# Fitting a helical minibinder to a peptidoglycan-binding domain

A protein surface that mixes aliphatic, aromatic and charged side chains poses a double problem: a binder must bury the nonpolar groups without stranding the polar ones away from water. Here that surface was a largely helical face of a peptidoglycan-binding domain-containing protein from Priestia.

Target sequence: MLIKYGDRGNQVQLIQRMLIHLGYSLFGGADGIFGSSTLKAVEAFQQALYLQVDGLVGPKTLEKLYIKFNKTMF

Starting minibinder: MPKKMSRKEVKEAIKRFKERLKELNERGKISDIDYDIRIQFFDLLDEAEGDYAENEEFYEILVKILEAQSKVLKKLEE

Predicted complex (target, then binder):
Amino acid sequence: MLIKYGDRGNQVQLIQRMLIHLGYSLFGGADGIFGSSTLKAVEAFQQALYLQVDGLVGPKTLEKLYIKFNKTMF
Amino acid sequence: MPKKMSRKEVKEAIKRFKERLKELNERGKISDIDYDIRIQFFDLLDEAEGDYAENEEFYEILVKILEAQSKVLKKLEE
Repeated sequence: MLIKYGDRGNQVQLIQRMLIHLGYSLFGGADGIFGSSTLKAVEAFQQALYLQVDGLVGPKTLEKLYIKFNKTMF
Repeated sequence: MPKKMSRKEVKEAIKRFKERLKELNERGKISDIDYDIRIQFFDLLDEAEGDYAENEEFYEILVKILEAQSKVLKKLEE
């Protein structure tokens, strides 16, 4: 499973919703479109978590994203 | 010794977490937004079920996610 620039749909929206909750700014919000704003946020998240900064949301990035989201506990 | 879960056991674990999340939301223990995001995430895991059954790295990641979720839910259910 790999979610990347140019993808669309509910999986993209989920990633965007978690990034927004973690404080990343996304033009257009969680619109379900993996554009340049989402790419920059993913790269910034990967850098902050000492992951490979490739802009690709694979299993490891998804794990870190959800675990960080899970700890915020709205 | 951690026991590796079968595909059926993973599916049942995901289903059970969705049910627990629904119960907590109905009791006002978690917000509608929090509930929606968590359900959306577990739907993604359910759709990827075939991948994690044949990919040991993905399976390990899935187990970490389920463990983290279990800790949060236990605290909310107390």

All structures and binding outcomes below were computational estimates, and none was measured. Each trial made one or two swaps in the best binder so far, called the reference.

## Trial 1: Phe41Val and Phe58Tyr

Phe41, on binder helix 2, packed against target Leu14, Leu62 and Tyr66, while Phe58, on helix 3, met target Met1 and Pro59. The pair of swaps was predicted to be neutral and was dropped. Val41 touched target Leu14, Met18 and Tyr66, perhaps preserving enough nonpolar packing, while Tyr58 found no lasting partner.

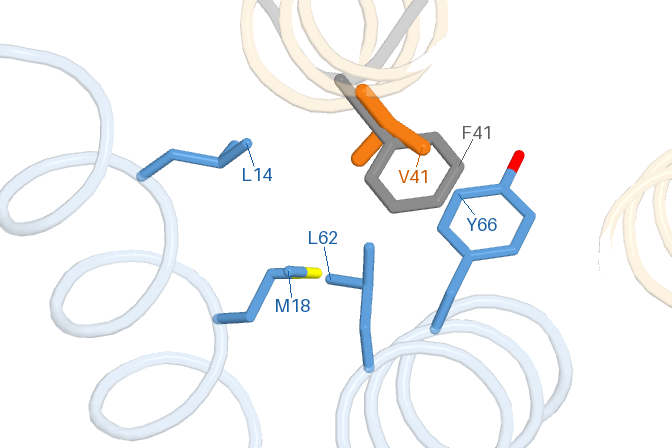
Phe41Val beside target Leu14, Met18, Leu62 and Tyr66, with the old side chain gray, the new one orange and target residues blue. In every panel, a dashed line is a polar contact in that particular model; the description keeps to bonds found in a majority of the models.

## Trial 2: Lys64Arg

Lys64, on binder helix 3, only grazed target Glu63. The swap was predicted to be beneficial, and this design became the reference. Arg64 formed a salt bridge with that glutamate, probably helped by its longer reach and broad guanidinium group. Binder Gln69 also gained packing against target Tyr66.

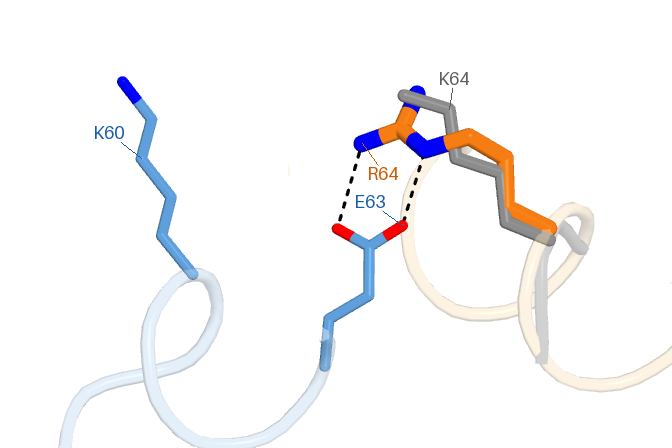
Lys64Arg with target Lys60 and Glu63.

## Trial 3: Asp34Asn and Phe41Trp

On binder helix 2, Asp34 rested against target Met73, and Phe41 against target Leu14, Leu62 and Tyr66. These swaps were predicted to be deleterious. Asn34 hydrogen-bonded to target His21 and Thr72, and Trp41 added target Met18, but contacts elsewhere with target Met1, Pro59 and Tyr66 were lost. The larger ring may have disturbed neighbouring packing, though neither swap was isolated.

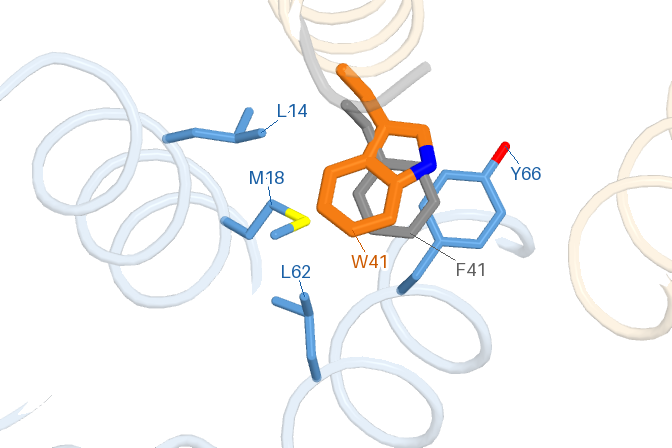
Phe41Trp among target Leu14, Met18, Leu62 and Tyr66.

## Trial 4: Arg38Ile and Leu76Met

Arg38, on binder helix 2, hydrogen-bonded to target Tyr66 and Asn70 and packed against Tyr66 and Phe69. Binder Leu76, on helix 3, touched target Phe74. The predicted effect was deleterious. Met76 kept its partner, while Ile38 lay against target Tyr66, Phe69 and Met73 without hydrogen bonds, whose loss was a plausible cost.

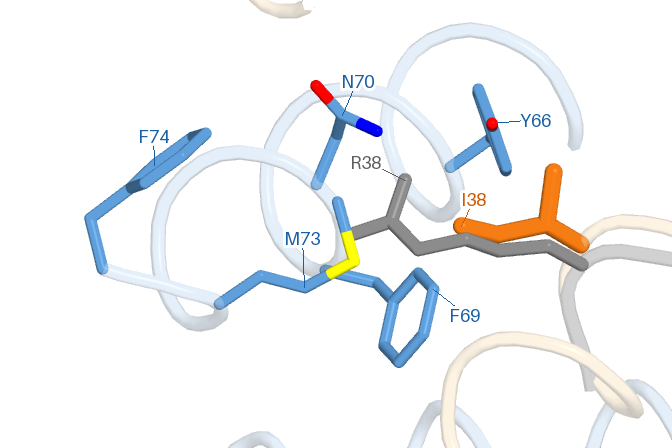
Arg38Ile with target Tyr66, Phe69, Asn70, Met73 and Phe74.

## Trial 5: Gln40Tyr and Arg64His

Gln40, on binder helix 2, touched target Leu14 and hydrogen-bonded to target Arg17 and the Asn10 backbone. Binder Arg64 paired with target Glu63. Together the swaps were predicted to be strongly deleterious. Tyr40 kept Asn10 and Leu14 but lost Arg17, and His64 offered Glu63 only a hydrogen bond. Both target charges were probably less well satisfied.

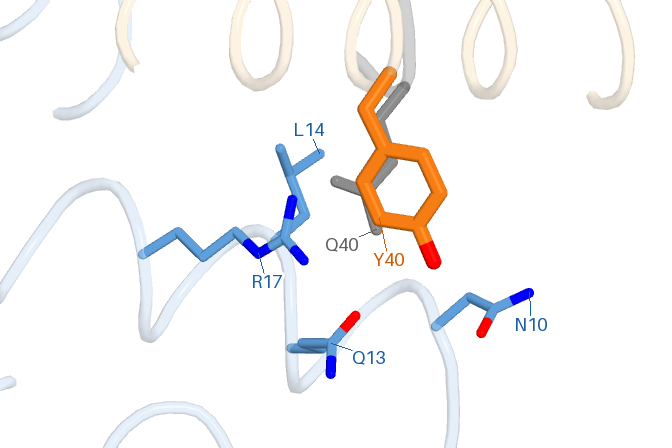
Gln40Tyr near target Asn10, Gln13, Leu14 and Arg17.

## Trial 6: Arg38Tyr and Gln40Asp

Binder Arg38 hydrogen-bonded to target Tyr66 and Asn70, and binder Gln40 to target Asn10 and Arg17. This combination was predicted to be strongly beneficial and joined Arg64 in the reference. Tyr38 packed against target Tyr66, Phe69 and Met73 while keeping a hydrogen bond to Asn70, and Asp40 formed a salt bridge with Arg17. Binder Ile37 and Phe41 also reached target Met18. A ring with a polar tip and a complementary charge both seemed to suit their surroundings, but their contributions could not be separated.

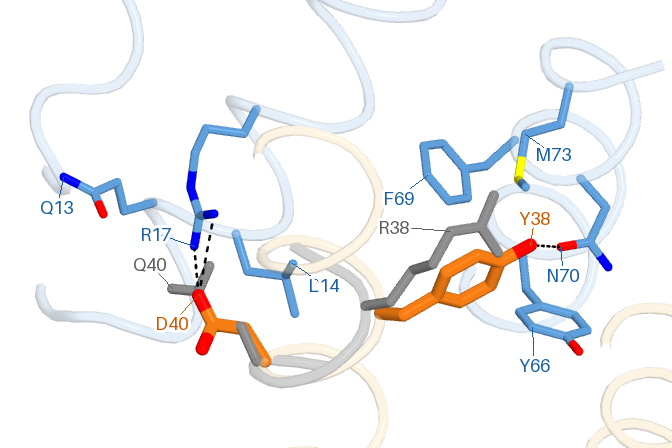
Arg38Tyr and Gln40Asp with target Leu14, Arg17, Tyr66, Phe69, Asn70 and Met73.

## Trial 7: Lys75Ala

Lys75, late in binder helix 3, leaned on target Phe74. Shortening it was predicted to be deleterious. Ala75 still touched the ring, although a methyl group presumably covered less of it. Binder Ile65 and Ala68 each also lost a contact with target Tyr66.

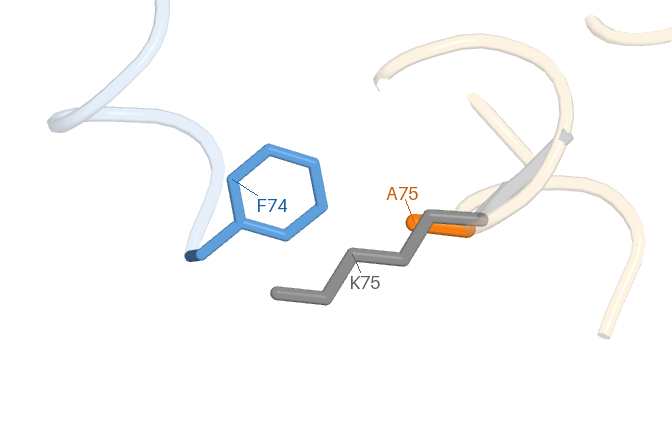
Lys75Ala beside target Phe74.

## Trial 8: Val72Leu

Val72, on binder helix 3, contacted target Asn70 and Phe74. Leucine was predicted to be neutral and was not kept. It retained only Phe74, suggesting some latitude in the shape of this nonpolar side chain.

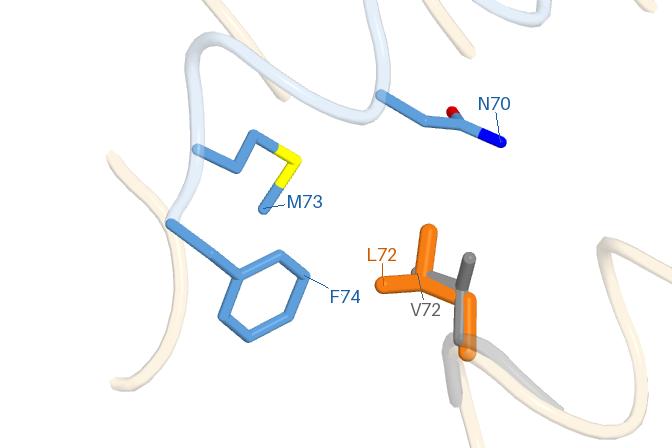
Val72Leu with target Asn70, Met73 and Phe74.

## Trial 9: Ile33Arg and Ile37Leu

On binder helix 2, Ile33 brushed target His21, and Ile37 sat against target Met18 and Phe69. A strongly deleterious effect was predicted. Arg33 had no stable partner, while Leu37 kept Phe69 but traded Met18 for target Leu14 and Arg17. Altered branching may have spoiled the fit, though the added charge could also have mattered.

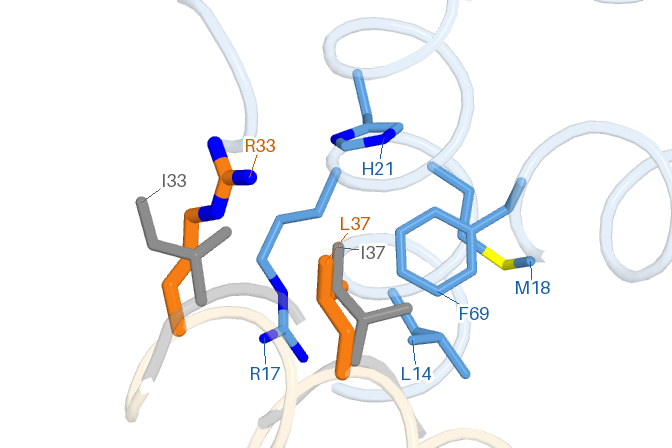
Ile37Leu and Ile33Arg with target Leu14, Arg17, Met18, His21 and Phe69.

## Trial 10: Glu47Pro and Glu57Ala

Glu47, on binder helix 2, hydrogen-bonded to target Gln11, and Glu57, on helix 3, made a salt bridge with target Lys60. The swaps were predicted to be strongly deleterious. Both interactions vanished, and Ala57 touched target Pro59 instead. Likely causes were the missing charge pair, proline's disruption of the helix, or both.

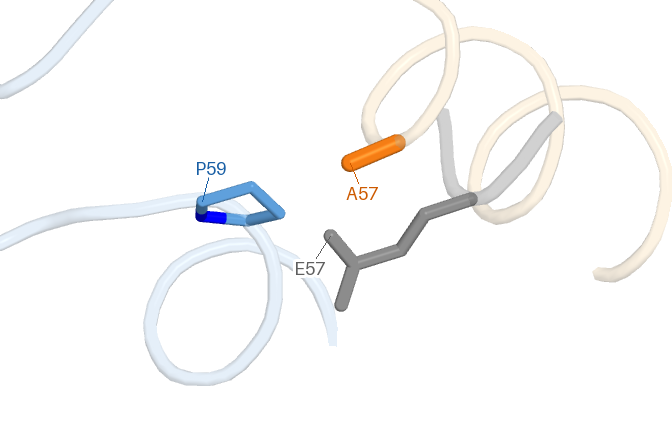
Glu57Ala near target Pro59, with the old binder superimposed on the new pose.

## Trial 11: Ala68Phe

Ala68, on binder helix 3, lay against target Tyr66. Enlarging it was predicted to be strongly deleterious. Phe68 reached target Tyr66, Ile67 and Asn70, but binder Ile65 and Gln69 lost their backbone hydrogen bonds to Tyr66. The bulky ring probably prevented the helix from seating closely.

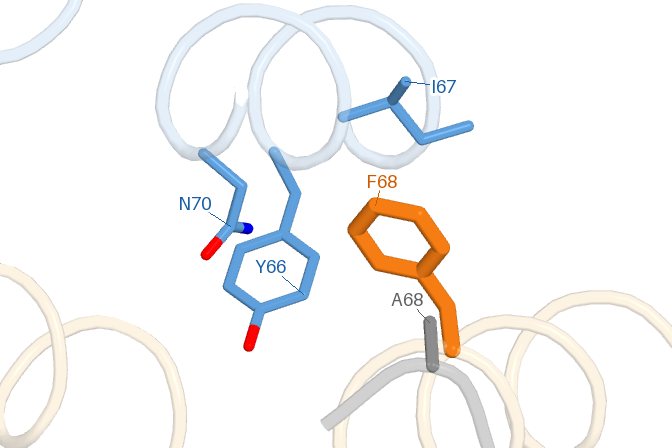
Ala68Phe with target Tyr66, Ile67 and Asn70.

## Trial 12: Ile65Lys

Ile65, on binder helix 3, packed against target Glu63 and Tyr66, and its backbone hydrogen-bonded to the latter. Lysine was predicted to be strongly deleterious. It gained a salt bridge with Glu63, but the binder shifted, and its Ile37 left target Met18 and Phe69. The new charge pair apparently could not repay the disturbed packing.

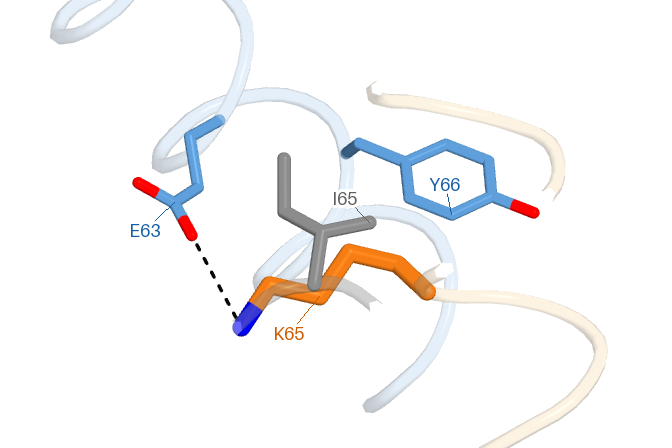
Ile65Lys beside target Glu63 and Tyr66.

## Trial 13: Arg64Gln and Ala68Pro

Binder Arg64 held its salt bridge to target Glu63, and binder Ala68 touched target Tyr66. The predicted outcome was strongly deleterious. Gln64 scarcely reached Glu63, Pro68 made no persistent contact, and backbone hydrogen bonds to Tyr66 disappeared. Lost charge and a distorted helix were both plausible causes.

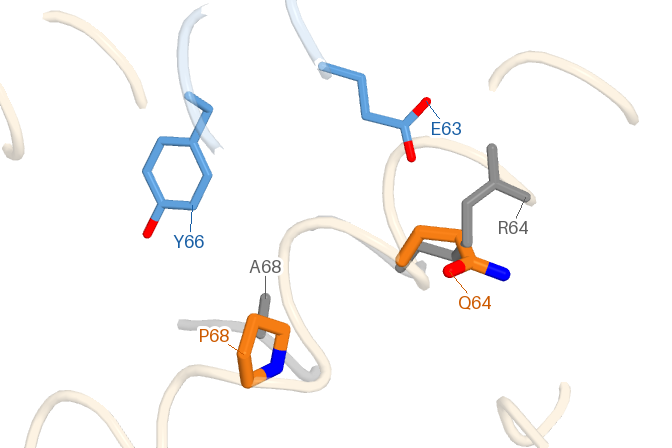
Arg64Gln and Ala68Pro with target Glu63 and Tyr66.

## Trial 14: Phe41Gln and Phe42Thr

On binder helix 2, Phe41 nestled among target Leu14, Met18, Leu62 and Tyr66, and its neighbour Phe42 also met that tyrosine. Replacing both rings was predicted to be strongly deleterious. The complex could not be modelled reliably, leaving the new contacts unknown. Polar side chains probably suited this hydrophobic patch poorly.

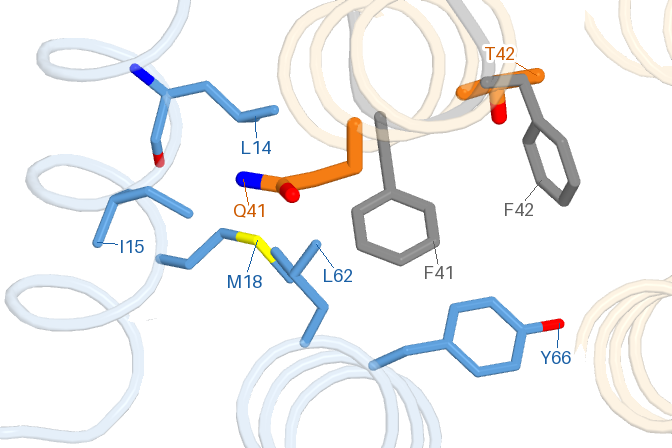
Phe41Gln and Phe42Thr overlaid on the reference pose, with target Leu14, Ile15, Met18, Leu62 and Tyr66.

## Trial 15: Asp34Gly and Tyr52His

Binder Asp34 packed against target Phe69 and Met73, while Tyr52, in a binder loop, had no regular target partner. The pair was predicted to be deleterious. His52 touched target Met1 and hydrogen-bonded to its backbone, but Gly34 only skimmed the aspartate's partners. Glycine may have cost both packing and helix stability.

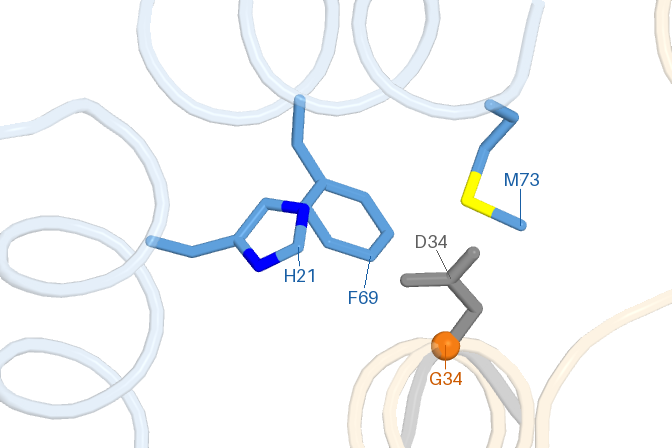
Asp34Gly with target His21, Phe69 and Met73.

## Trial 16: Ile30Leu and Glu47Asp

Ile30, in a binder loop, grazed target Met73, and binder Glu47 hydrogen-bonded to target Gln11. The swaps were predicted to be neutral, so the reference stood. Leu30 remained marginal and the shorter Asp47 lost the hydrogen bond, which suggested that the bond contributed little.

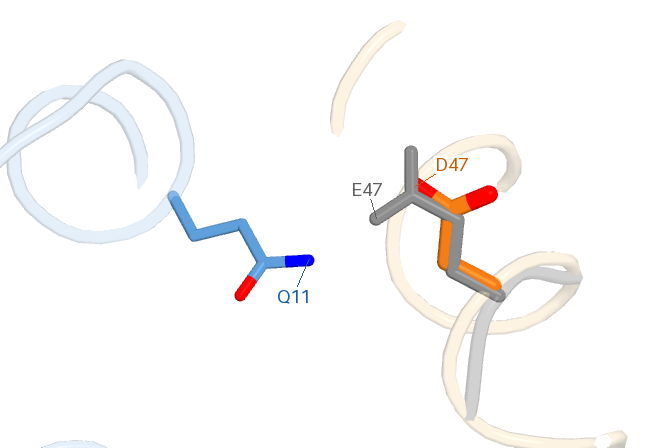
Glu47Asp near target Gln11.

## Trial 17: Glu47Arg

This swap reversed the charge of binder Glu47, the partner of target Gln11. It was predicted to be neutral and was not retained. Arg47 hardly met Gln11, while binder Leu44 gained contact with target Ile3. The sign of the charge seemed unimportant here.

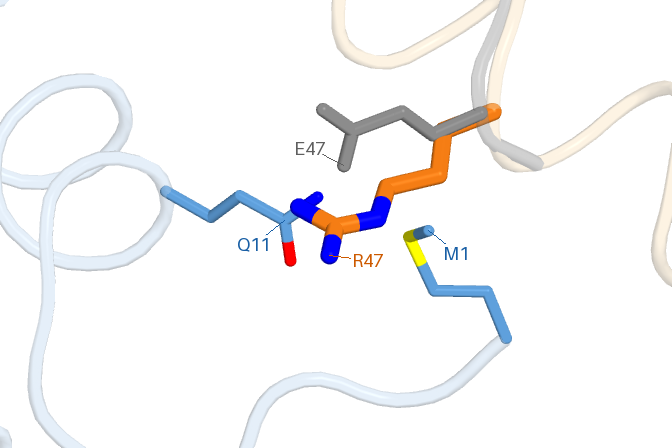
Glu47Arg with target Met1 and Gln11.

## The design carrying Arg38Tyr, Gln40Asp and Lys64Arg

The best design came from trial 6. It was predicted to be far better than the start, and its interface was modelled with confidence.

Final sequence: MPKKMSRKEVKEAIKRFKERLKELNERGKISDIDYDIYIDFFDLLDEAEGDYAENEEFYEILVRILEAQSKVLKKLEE

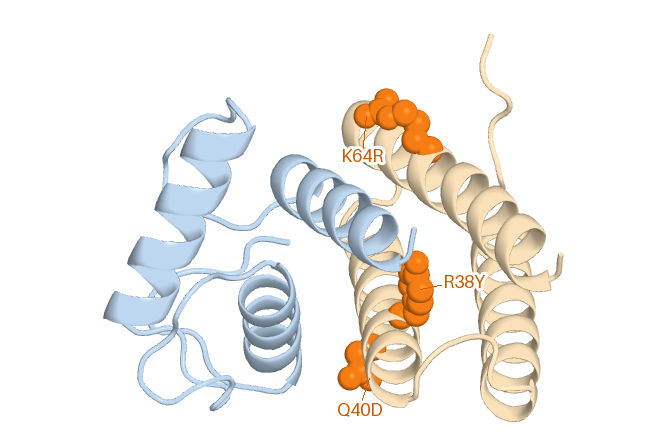
The final complex, with the target pale blue, the binder pale orange and side chains that differ from the start as orange spheres.

The predictions favored a nonpolar centre, with binder Ile37, Phe41, Phe42, Leu44 and Ile65 covering target Leu14, Met18, Leu62, Tyr66 and Phe69. Around it they favored binder Arg64 opposite target Glu63 and, as a pair, binder Asp40 opposite target Arg17 and binder Tyr38 combining ring packing with a hydrogen bond to target Asn70. They also preferred small alanine to phenylalanine at binder position 68, and long lysine to alanine at 75, beside target Phe74.

Binder position 47 tolerated either charge, 72 accepted leucine, and 41 accepted valine in a double swap. The predictions disfavored lysine at 65 and, on the less certain evidence of paired swaps, polar residues at 41 and 42 and proline or glycine within the helices. Added contacts were generally no advantage when they came at the expense of existing packing.